The starting design is a 78-residue minibinder that sits against cytidine deaminase, using its proline-rich N-terminal loop and its second and third helices. The structures and effects described here all come from computational prediction, and no binding was measured.

Target sequence: MDKRELMIVAEKAKEMAYAPYSNFKVGAALLAKDGVVFTGCNVENASYGATCCAERVAIFKAVSDGYKDFEAIAISGGKKFTYPCGICRQVLVEFNPDMRVIIGESNGELKEYKASELLPEFFGPKELK

Starting binder sequence: GPPPGPDENDPEIVELRRELRAVLAELEEMVRTGESTRERVRELHRELLRAGLILRNQGAADYPLAPRADAAIYRLLQ

In silico complex, binder last:
């Protein structure tokens, strides 16, 4: 699945978001290395800290179904490029520092990063051995 | 250099950060003095969620500020 196809899936996933407090809907599409795609959308909570970003919803669904090897994630949000927050950047690098992270604008332009580029000084499983 | 992220000089981001800091300052003053009303706490809670979650969803969240704000709200609503 190419990055534009993955972004279309993320854009669709956004429609299910529960964002009554911000009215800012985000969708995510996570590509596992065997070709399976998991979707997520942001789920807000009146307790700020309990809010779950779209990226984390997608990854947690995948892990709970036994998938841990991720190739790429597409993130669809507002009109401008929607970058993952710091918590989500750490979650992405936990599973694959080389994961392709695809973000887009409403004009159709895409940017792609490695997860490690978004969080250059990350802690991973290796640092805790 | 700094990791890729939203434009920190975006007027929307600058204003939302100012609002969030003001909300936190007022909440923490209420905790310190013990002087608050349920109505004012609800107003500040709504603004915390609006500004804080918009910032977070854009990748511009001030991470240490959010746990402090949640803690203040919980204390004031007890």
């Amino acid at each position: 699945m190419d990055k534009r196809e993955l972004m279309i899936v993320a854009e669709k996933a956004k429609e299910m978001a529960y964002a009554p407090y911000s009215n800012f809907k985000v969708g995510a599409a996570l590509l596992a290395k065997d070709g399976v795609v998991f979707t997520g959308c942001n789920v807000e909570n009146a307790s700020y800290g309990a809010t779950c970003c779209a990226e984390r919803v997608a990854i947690f669904k995948a892990v709970s179904d036994g998938y841990k090897d991720f190739e790429a994630i597409a993130i669809s949000g507002g009109k401008k490029f929607t970058y993952p927050c710091g918590i989500c950047r750490q979650v992405l690098v936990e599973f694959n520092p080389d994961m392709r992270v695809i973000i887009g604008e409403s004009n159709g332009e895409l940017k792609e990063y490695k997860a490690s580029e978004l969080l250059p000084e990350f802690f991973g499983p290796k640092e805790l051995k | 250099g700094p990791p890729p992220g939203p434009d920190e000089n975006d007027p929307e981001i600058v204003e939302l950060r100012r609002e969030l800091r003001a909300v936190l300052a007022e909440l923490e003053e209420m905790v310190r003095t013990g002087e608050s009303t349920r109505e004012r706490v609800r107003e500040l809670h709504r603004e915390l969620l609006r500004a804080g979650l918009i910032l977070r969803n854009q990748g511009a969240a001030d991470y240490p500020l959010a746990p402090r704000a949640d803690a203040a709200i919980y204390r004031l609503l007890q």

Helix 2 supplies most of the interface. Its Leu49 and Leu53 rest against the target's Tyr21 and Tyr48, while its His45, Arg56 and Asn57 form hydrogen bonds, many to the target's backbone. From helix 3, the binder's Ala66 and Asp70 also meet target Tyr48. In the N-terminal loop, Pro3, Pro4 and Pro6 lie across the target's Tyr83, Tyr113, Leu118 and Pro120, and binder Asp10 forms a salt bridge with target Lys80. Each candidate is made from and compared with the incumbent, the best design so far, and all mutations are in the binder.

The first candidate changes aspartate 10 to asparagine and isoleucine 54 to leucine, and is predicted to bind about as tightly as the start. The neutral asparagine gives up the salt bridge to target Lys80, while the leucine, in helix 2, keeps the contact with target Ser22 and adds Phe24. Either both effects are small or they cancel. The starting design remains the incumbent.

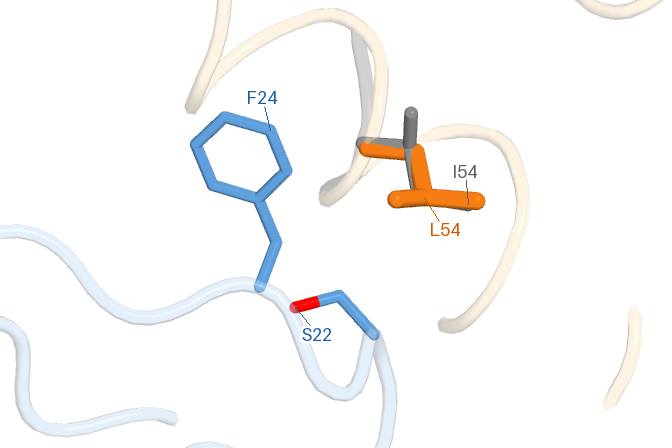
Isoleucine 54 to leucine beside target Ser22 and Phe24, with the old side chain in gray, the new one in orange and target residues in blue. In every panel, a dashed line is a polar contact in that particular model; the discussion ignores those that don't recur across predictions.

Mutating isoleucine 54 to valine together with glutamine 58 to leucine leaves predicted binding essentially unchanged. Both helix 2 positions keep their partners, the valine against target Ser22 and the leucine against target Phe24. A more hydrophobic neighbor might suit that aromatic ring, but this pair brings no net benefit and is not kept.

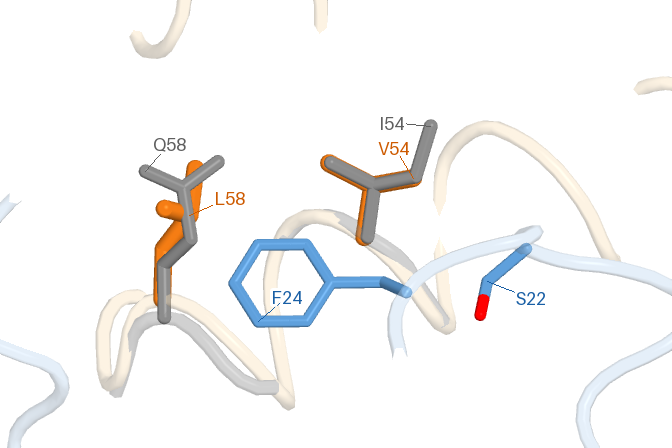
Isoleucine 54 to valine and glutamine 58 to leucine, with target Ser22 and Phe24.

Asparagine 57 to arginine, in helix 2, is predicted to destabilize the complex. Arginine still hydrogen-bonds to the target's Ser22 and the backbone of Phe24, and still lies against Phe24 and Val26, but the hydrogen bond to target Glu44 disappears. The binder's Arg56 also loses touch with target Thr51. Although its charge complements a glutamate, arginine may be too long to place its polar end where Glu44 can use it.

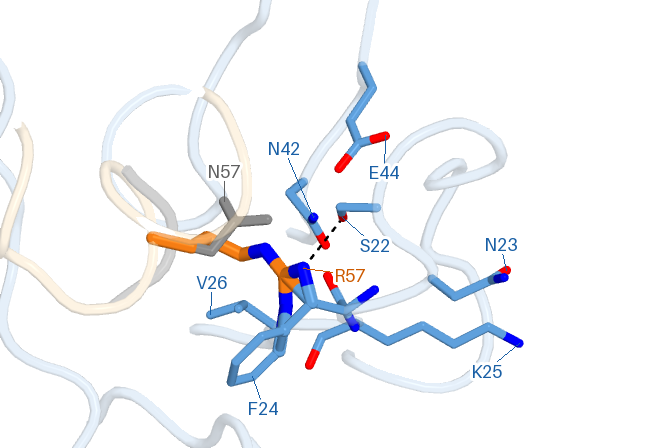
Asparagine 57 to arginine among target Ser22, Phe24, Val26, Asn42 and Glu44.

With arginine 56 to lysine, also in helix 2, predicted affinity stays about level. The arginine hydrogen-bonds to the backbone of target Tyr48 and Thr51 and lies against both residues, as well as target Cys53 and Cys85. Lysine retains only the cysteine contacts, and it still puts a positive charge near the target's own Arg56. Those backbone hydrogen bonds therefore seem dispensable, though the incumbent keeps its arginine.

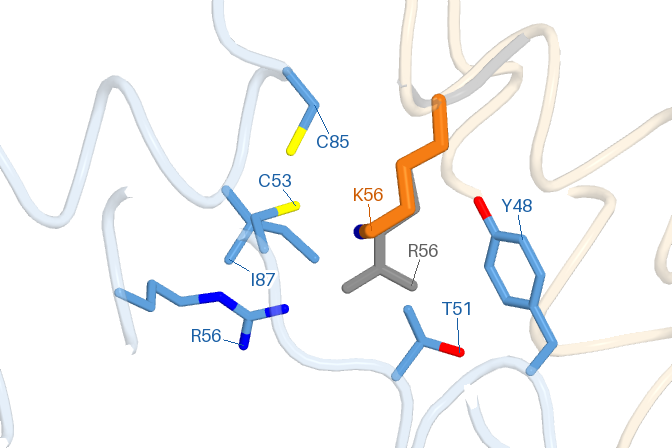
Binder arginine 56 to lysine, with the target's Tyr48, Thr51, Cys53, Arg56 and Cys85.

A candidate combining proline 6 to alanine and alanine 66 to glutamine is predicted to bind more weakly. In the loop, alanine scarcely reaches target Tyr83, where the proline ring sits in the incumbent. In helix 3, glutamine touches target Tyr48 just as the original alanine does. Losing the proline's rigidity and its fit against an aromatic ring is a plausible cause, but the larger residue at 66 could also contribute.

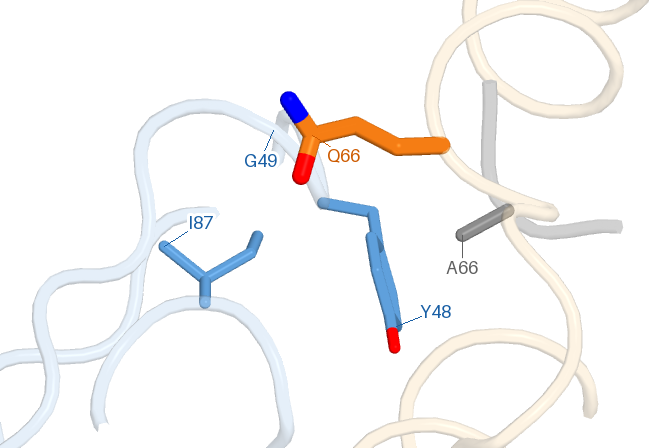
Alanine 66 to glutamine near target Tyr48, Gly49 and Ile87.

Aspartate 70 to glutamate, in helix 3, is predicted to stabilize the complex. Glutamate preserves the hydrogen bonds to the backbone of target Tyr48 and Gly49, and now also touches and hydrogen-bonds to target Ser47. The extra methylene probably lets the same carboxylate reach more of this stretch. Nearby, binder Pro67 comes against target Tyr48, while binder Tyr63 loses contact with target Ile87. This candidate becomes the incumbent.

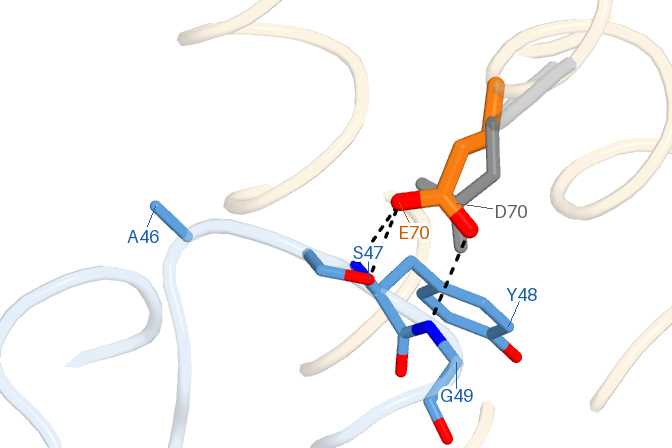
Aspartate 70 to glutamate alongside target Ala46, Ser47, Tyr48 and Gly49.

On that background, leucine 49 to methionine makes little difference to predicted binding. Methionine occupies the same place on helix 2, against the target's Tyr21, Ala46 and Tyr48, and extends to Ser47. The patch appears to accept either hydrophobic side chain, and the added contact brings no evident gain, so leucine stays.

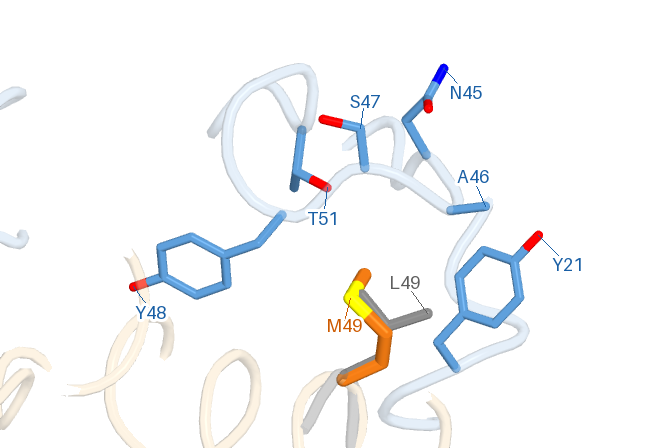
Leucine 49 to methionine, with target Tyr21, Ala46, Ser47 and Tyr48.

Changing leucine 53 to isoleucine gives a design predicted to bind more weakly. This helix 2 residue still meets the target's Glu44, Tyr48 and Thr51 and now touches Ser22 too, but binder Asn57 loses its hydrogen bond to that serine. Isoleucine branches closer to the backbone, and the shifted bulk may disturb the polar contact one helical turn away.

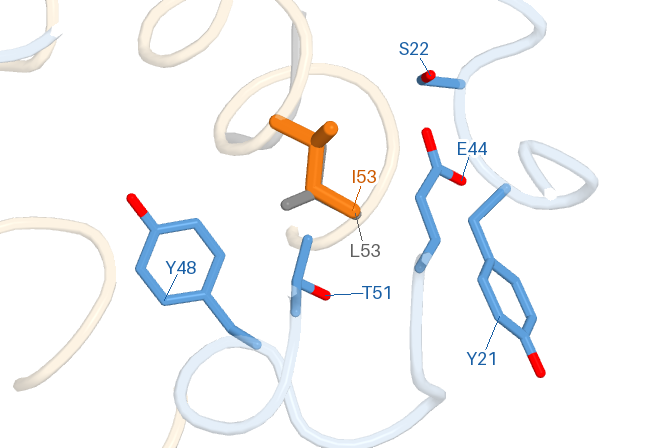
Leucine 53 to isoleucine amid target Ser22, Glu44, Tyr48 and Thr51.

Arginine 56 to methionine is predicted neither to stabilize nor to destabilize the complex appreciably. Methionine cannot make the arginine's backbone hydrogen bonds, but it lies along the target's Tyr48, Thr51, Cys53 and Cys85 and removes the positive charge beside target Arg56. Relief of that repulsion may offset the lost bonds, or a long, flexible chain may be most of what the site needs. The incumbent is unchanged.

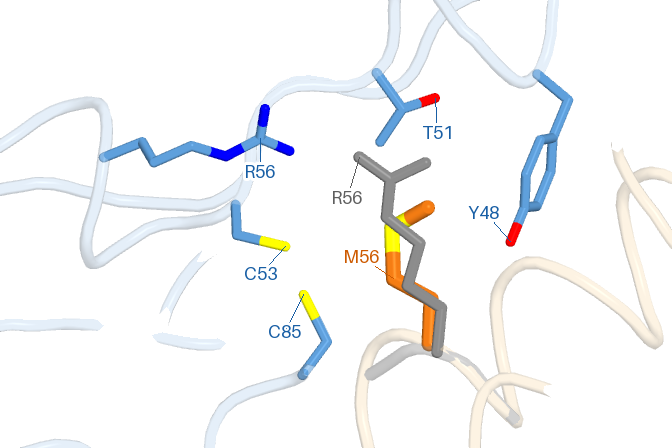
Binder arginine 56 to methionine, with the target's Tyr48, Thr51, Cys53, Arg56 and Cys85.

The next candidate pairs leucine 53 to asparagine with asparagine 57 to histidine, and is predicted to bind more tightly. Histidine stays against the target's Phe24 and Val26, adds contact with Asn42, and trades hydrogen bonds to Ser22 and the Phe24 backbone for ones to Asn42 and Glu44. Its ring offers both a flat surface and polar nitrogens, which seems to suit this mixed site. Binder Asn53 keeps target Glu44 and Tyr48 but no longer reaches Thr51. Both mutations enter the incumbent, although this comparison alone cannot divide the credit.

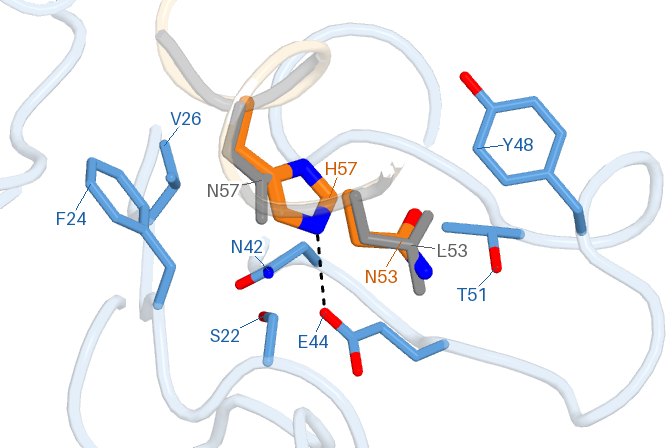
Leucine 53 to asparagine and asparagine 57 to histidine, with target Phe24, Val26, Asn42, Glu44 and Tyr48.

Arginine 56 to histidine is predicted to destabilize the new complex. Histidine touches target Cys53 and Cys85 but lets go of Tyr48 and Thr51, and the neighboring binder His57 loses target Val26. Lysine gives up similar contacts at position 56 without penalty in the starting design, so the cost here may come from fitting a shorter, rigid ring next to His57.

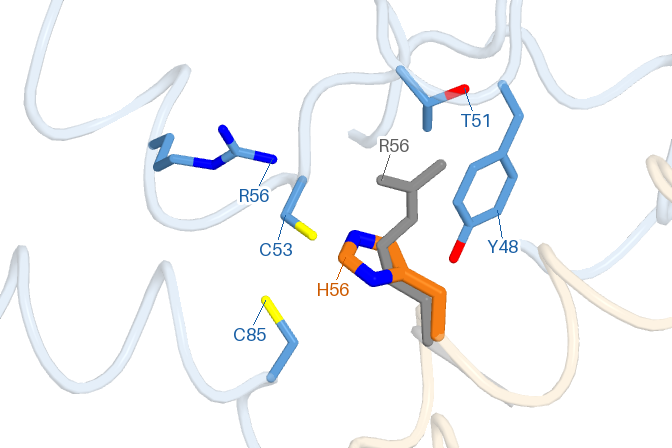
Binder arginine 56 to histidine near the target's Tyr48, Thr51, Cys53, Arg56 and Cys85.

With histidine 45 to arginine and alanine 66 to leucine, the binder is predicted to bind far more weakly. The contacts do not explain it: arginine keeps helix 2's hydrogen bond to the backbone of target Ala46, leucine still touches target Tyr48, and binder Arg56 even gains hydrogen bonds. Enlarging Ala66 again accompanies a setback, but again alongside another mutation, so neither position can be singled out.

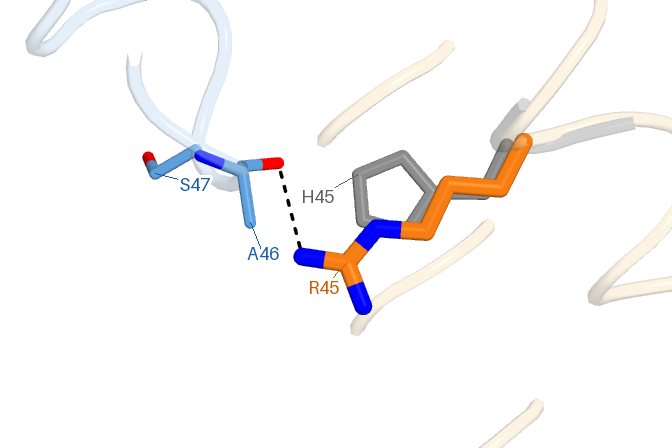
Histidine 45 to arginine beside target Ala46 and Ser47.

Reverting asparagine 53 to leucine leaves the predicted stability of the complex about the same. Leucine regains contact with target Thr51, and binder Arg56 recovers its hydrogen bond to that residue's backbone. Since either residue serves at 53 when His57 is present, the earlier paired gain can be credited mainly to the histidine. The incumbent retains Asn53.

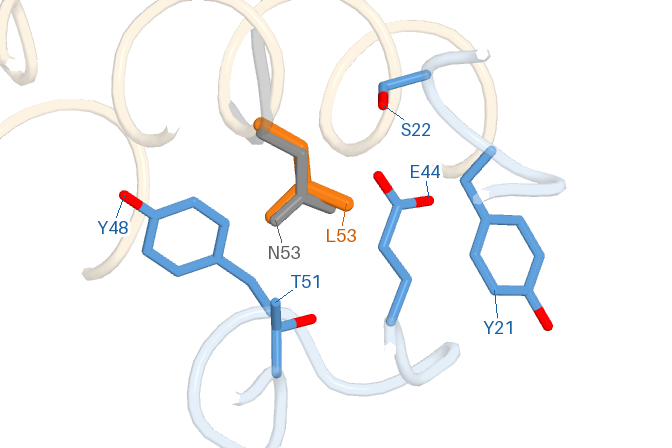
Asparagine 53 to leucine, with target Glu44, Tyr48 and Thr51.

Weaker binding is predicted for arginine 56 to serine. Where arginine spans the target's Tyr48, Thr51, Cys53 and Cys85, serine only grazes Tyr48 and Cys85 and loses the backbone hydrogen bond. Removing the like charge near target Arg56 apparently does not compensate for leaving this space unfilled.

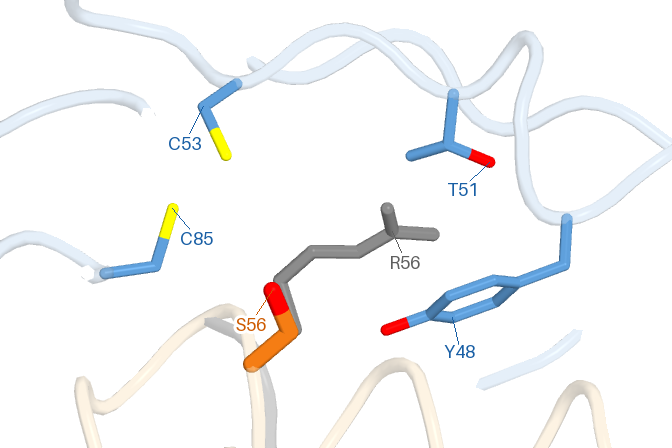
Binder arginine 56 to serine, with target Tyr48, Thr51, Cys53 and Cys85.

Together, glutamine 58 to tryptophan and glycine 59 to methionine are predicted to destabilize the complex severely. In the incumbent, both residues at this exit from helix 2 make main-chain hydrogen bonds with the backbone of target Tyr83, and the glutamine rests on target Phe24. All of this is lost: tryptophan finds no lasting partner, and methionine only brushes the target's Pro84, Gly86 and Arg89. Binder His57 also parts from target Asn42, and a new salt bridge from binder Glu12 to target Lys80 does not rescue the design. The added bulk, or the loss of glycine's conformational freedom, probably keeps the backbones from pairing.

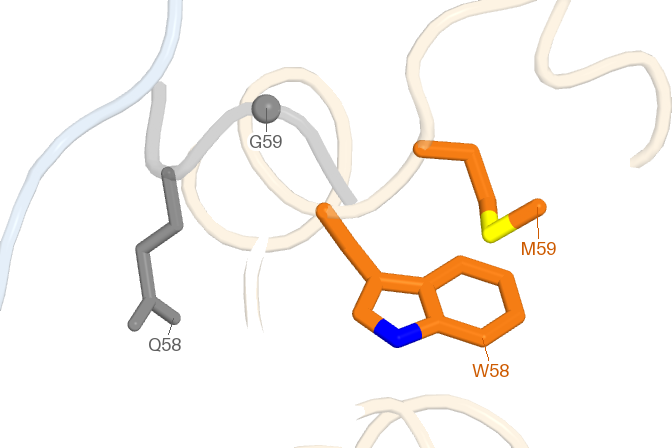
Glutamine 58 to tryptophan and glycine 59 to methionine, with the old binder overlaid on the new pose and no target residue near enough to draw.

A candidate carrying aspartate 10 to asparagine and arginine 56 to asparagine is predicted to bind more weakly. The loop loses its salt bridge to target Lys80, and position 56 keeps only target Cys85. The shortening at 56 is the likelier cause, since it echoes the serine result and the first candidate tolerates Asn10, but neither mutation is tested alone.

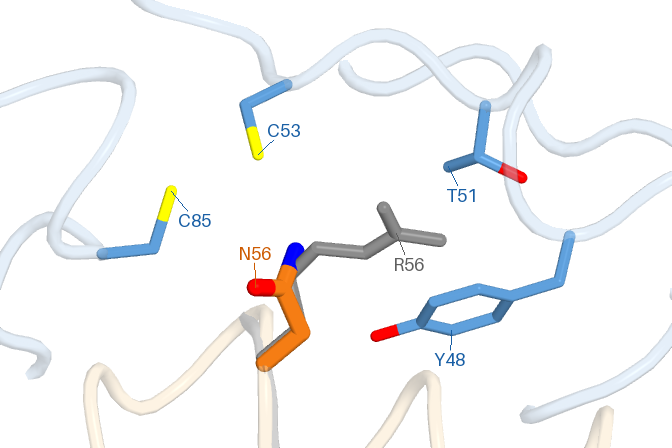
Binder arginine 56 to asparagine near target Tyr48, Thr51, Cys53 and Cys85.

Proline 4 to arginine, in the N-terminal loop, has no clear effect on predicted affinity. Its backbone hydrogen bond to target Arg89 survives, as does contact with target Leu118, while the side chain exchanges target Tyr113 for Pro120. Binder Pro3 does roughly the reverse, leaving Pro120 and hydrogen-bonding through its backbone to Tyr113. The loop seems able to redistribute its contacts, and the mutation is not carried forward.

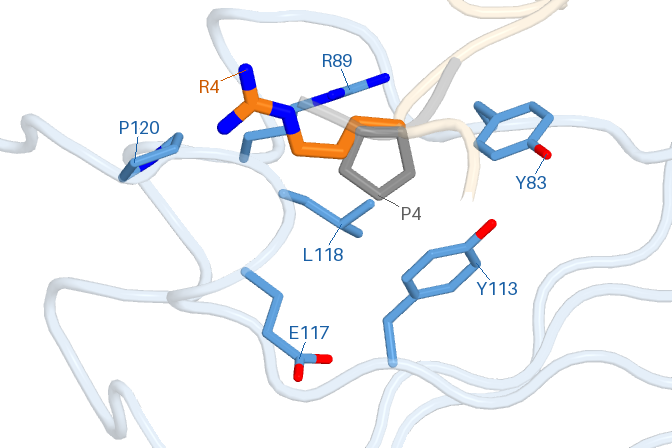
Proline 4 to arginine among target Arg89, Tyr113, Leu118 and Pro120.

After mutation of isoleucine 54 to lysine, the binder is predicted to hold the target about as tightly as before. Lysine keeps the contact with target Ser22 and drops the one that isoleucine makes with Phe24 in this incumbent. Taken with the leucine and valine candidates, this suggests a permissive position at the edge of the interface. Isoleucine stays.

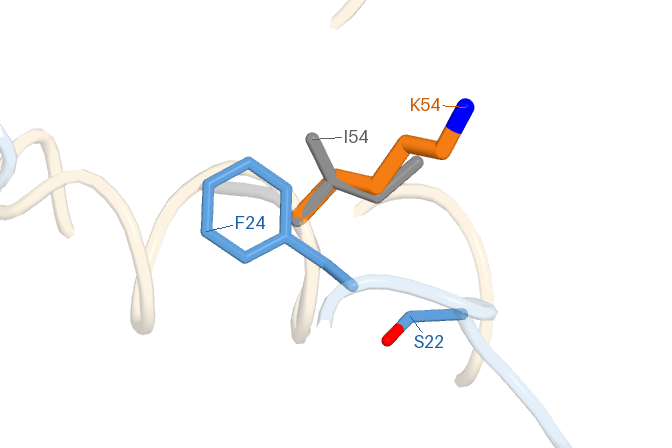
Isoleucine 54 to lysine beside target Ser22 and Phe24.

Proline 67 to tyrosine, in helix 3, is predicted to stabilize the complex. Tyrosine meets target Tyr48, as proline does, and binder Tyr63 gains contacts with target Tyr48 and Cys85. The aromatic ring may cover Tyr48 more fully, and removing a proline from the helix may help Tyr63 settle against the target. The mutation is kept.

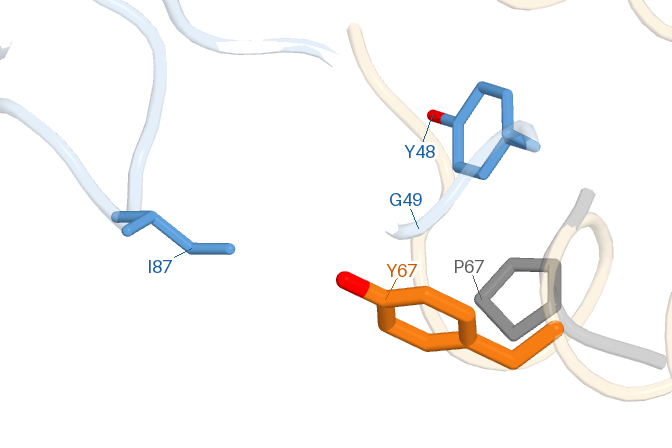
Proline 67 to tyrosine, with target Tyr48, Gly49 and Ile87.

This candidate is the best design overall, and is predicted to bind far more tightly than the start. It carries leucine 53 to asparagine, asparagine 57 to histidine, proline 67 to tyrosine and aspartate 70 to glutamate.

Final binder sequence: GPPPGPDENDPEIVELRRELRAVLAELEEMVRTGESTRERVRELHRELLRAGNILRHQGAADYPLAYRAEAAIYRLLQ

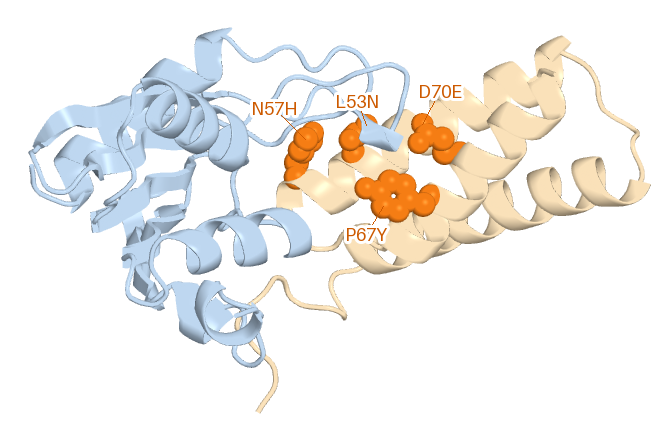
The whole final complex, with the target in pale blue, the binder in pale orange and the side chains that differ from the start as orange spheres.

The predictions favor a binder that surrounds target Tyr48 and meets the nearby polar groups with side chains of suitable reach. On helix 3, that means tyrosine at 67, supported by Tyr63, and glutamate at 70 to hydrogen-bond with the target's Ser47 and the backbone of Tyr48 and Gly49. On helix 2, it means a hydrophobic residue at 49 and histidine at 57, which lies against target Phe24 and Val26 while bonding to Asn42 and Glu44. Binder position 56 appears to need length and flexibility more than charge: arginine, lysine and methionine perform alike, whereas candidates with histidine, serine or asparagine, all made on a later incumbent, fall behind.

There is room for variation at binder positions 4 and 54, and position 53 accepts leucine or asparagine. The predictions disfavor isoleucine at 53 and arginine at 57, and strongly disfavor bulky replacements at 58 and 59 together, where the backbone pairs with target Tyr83. They also favor leaving the binder's Pro6, His45 and small Ala66 in place, though that evidence comes only from paired mutations.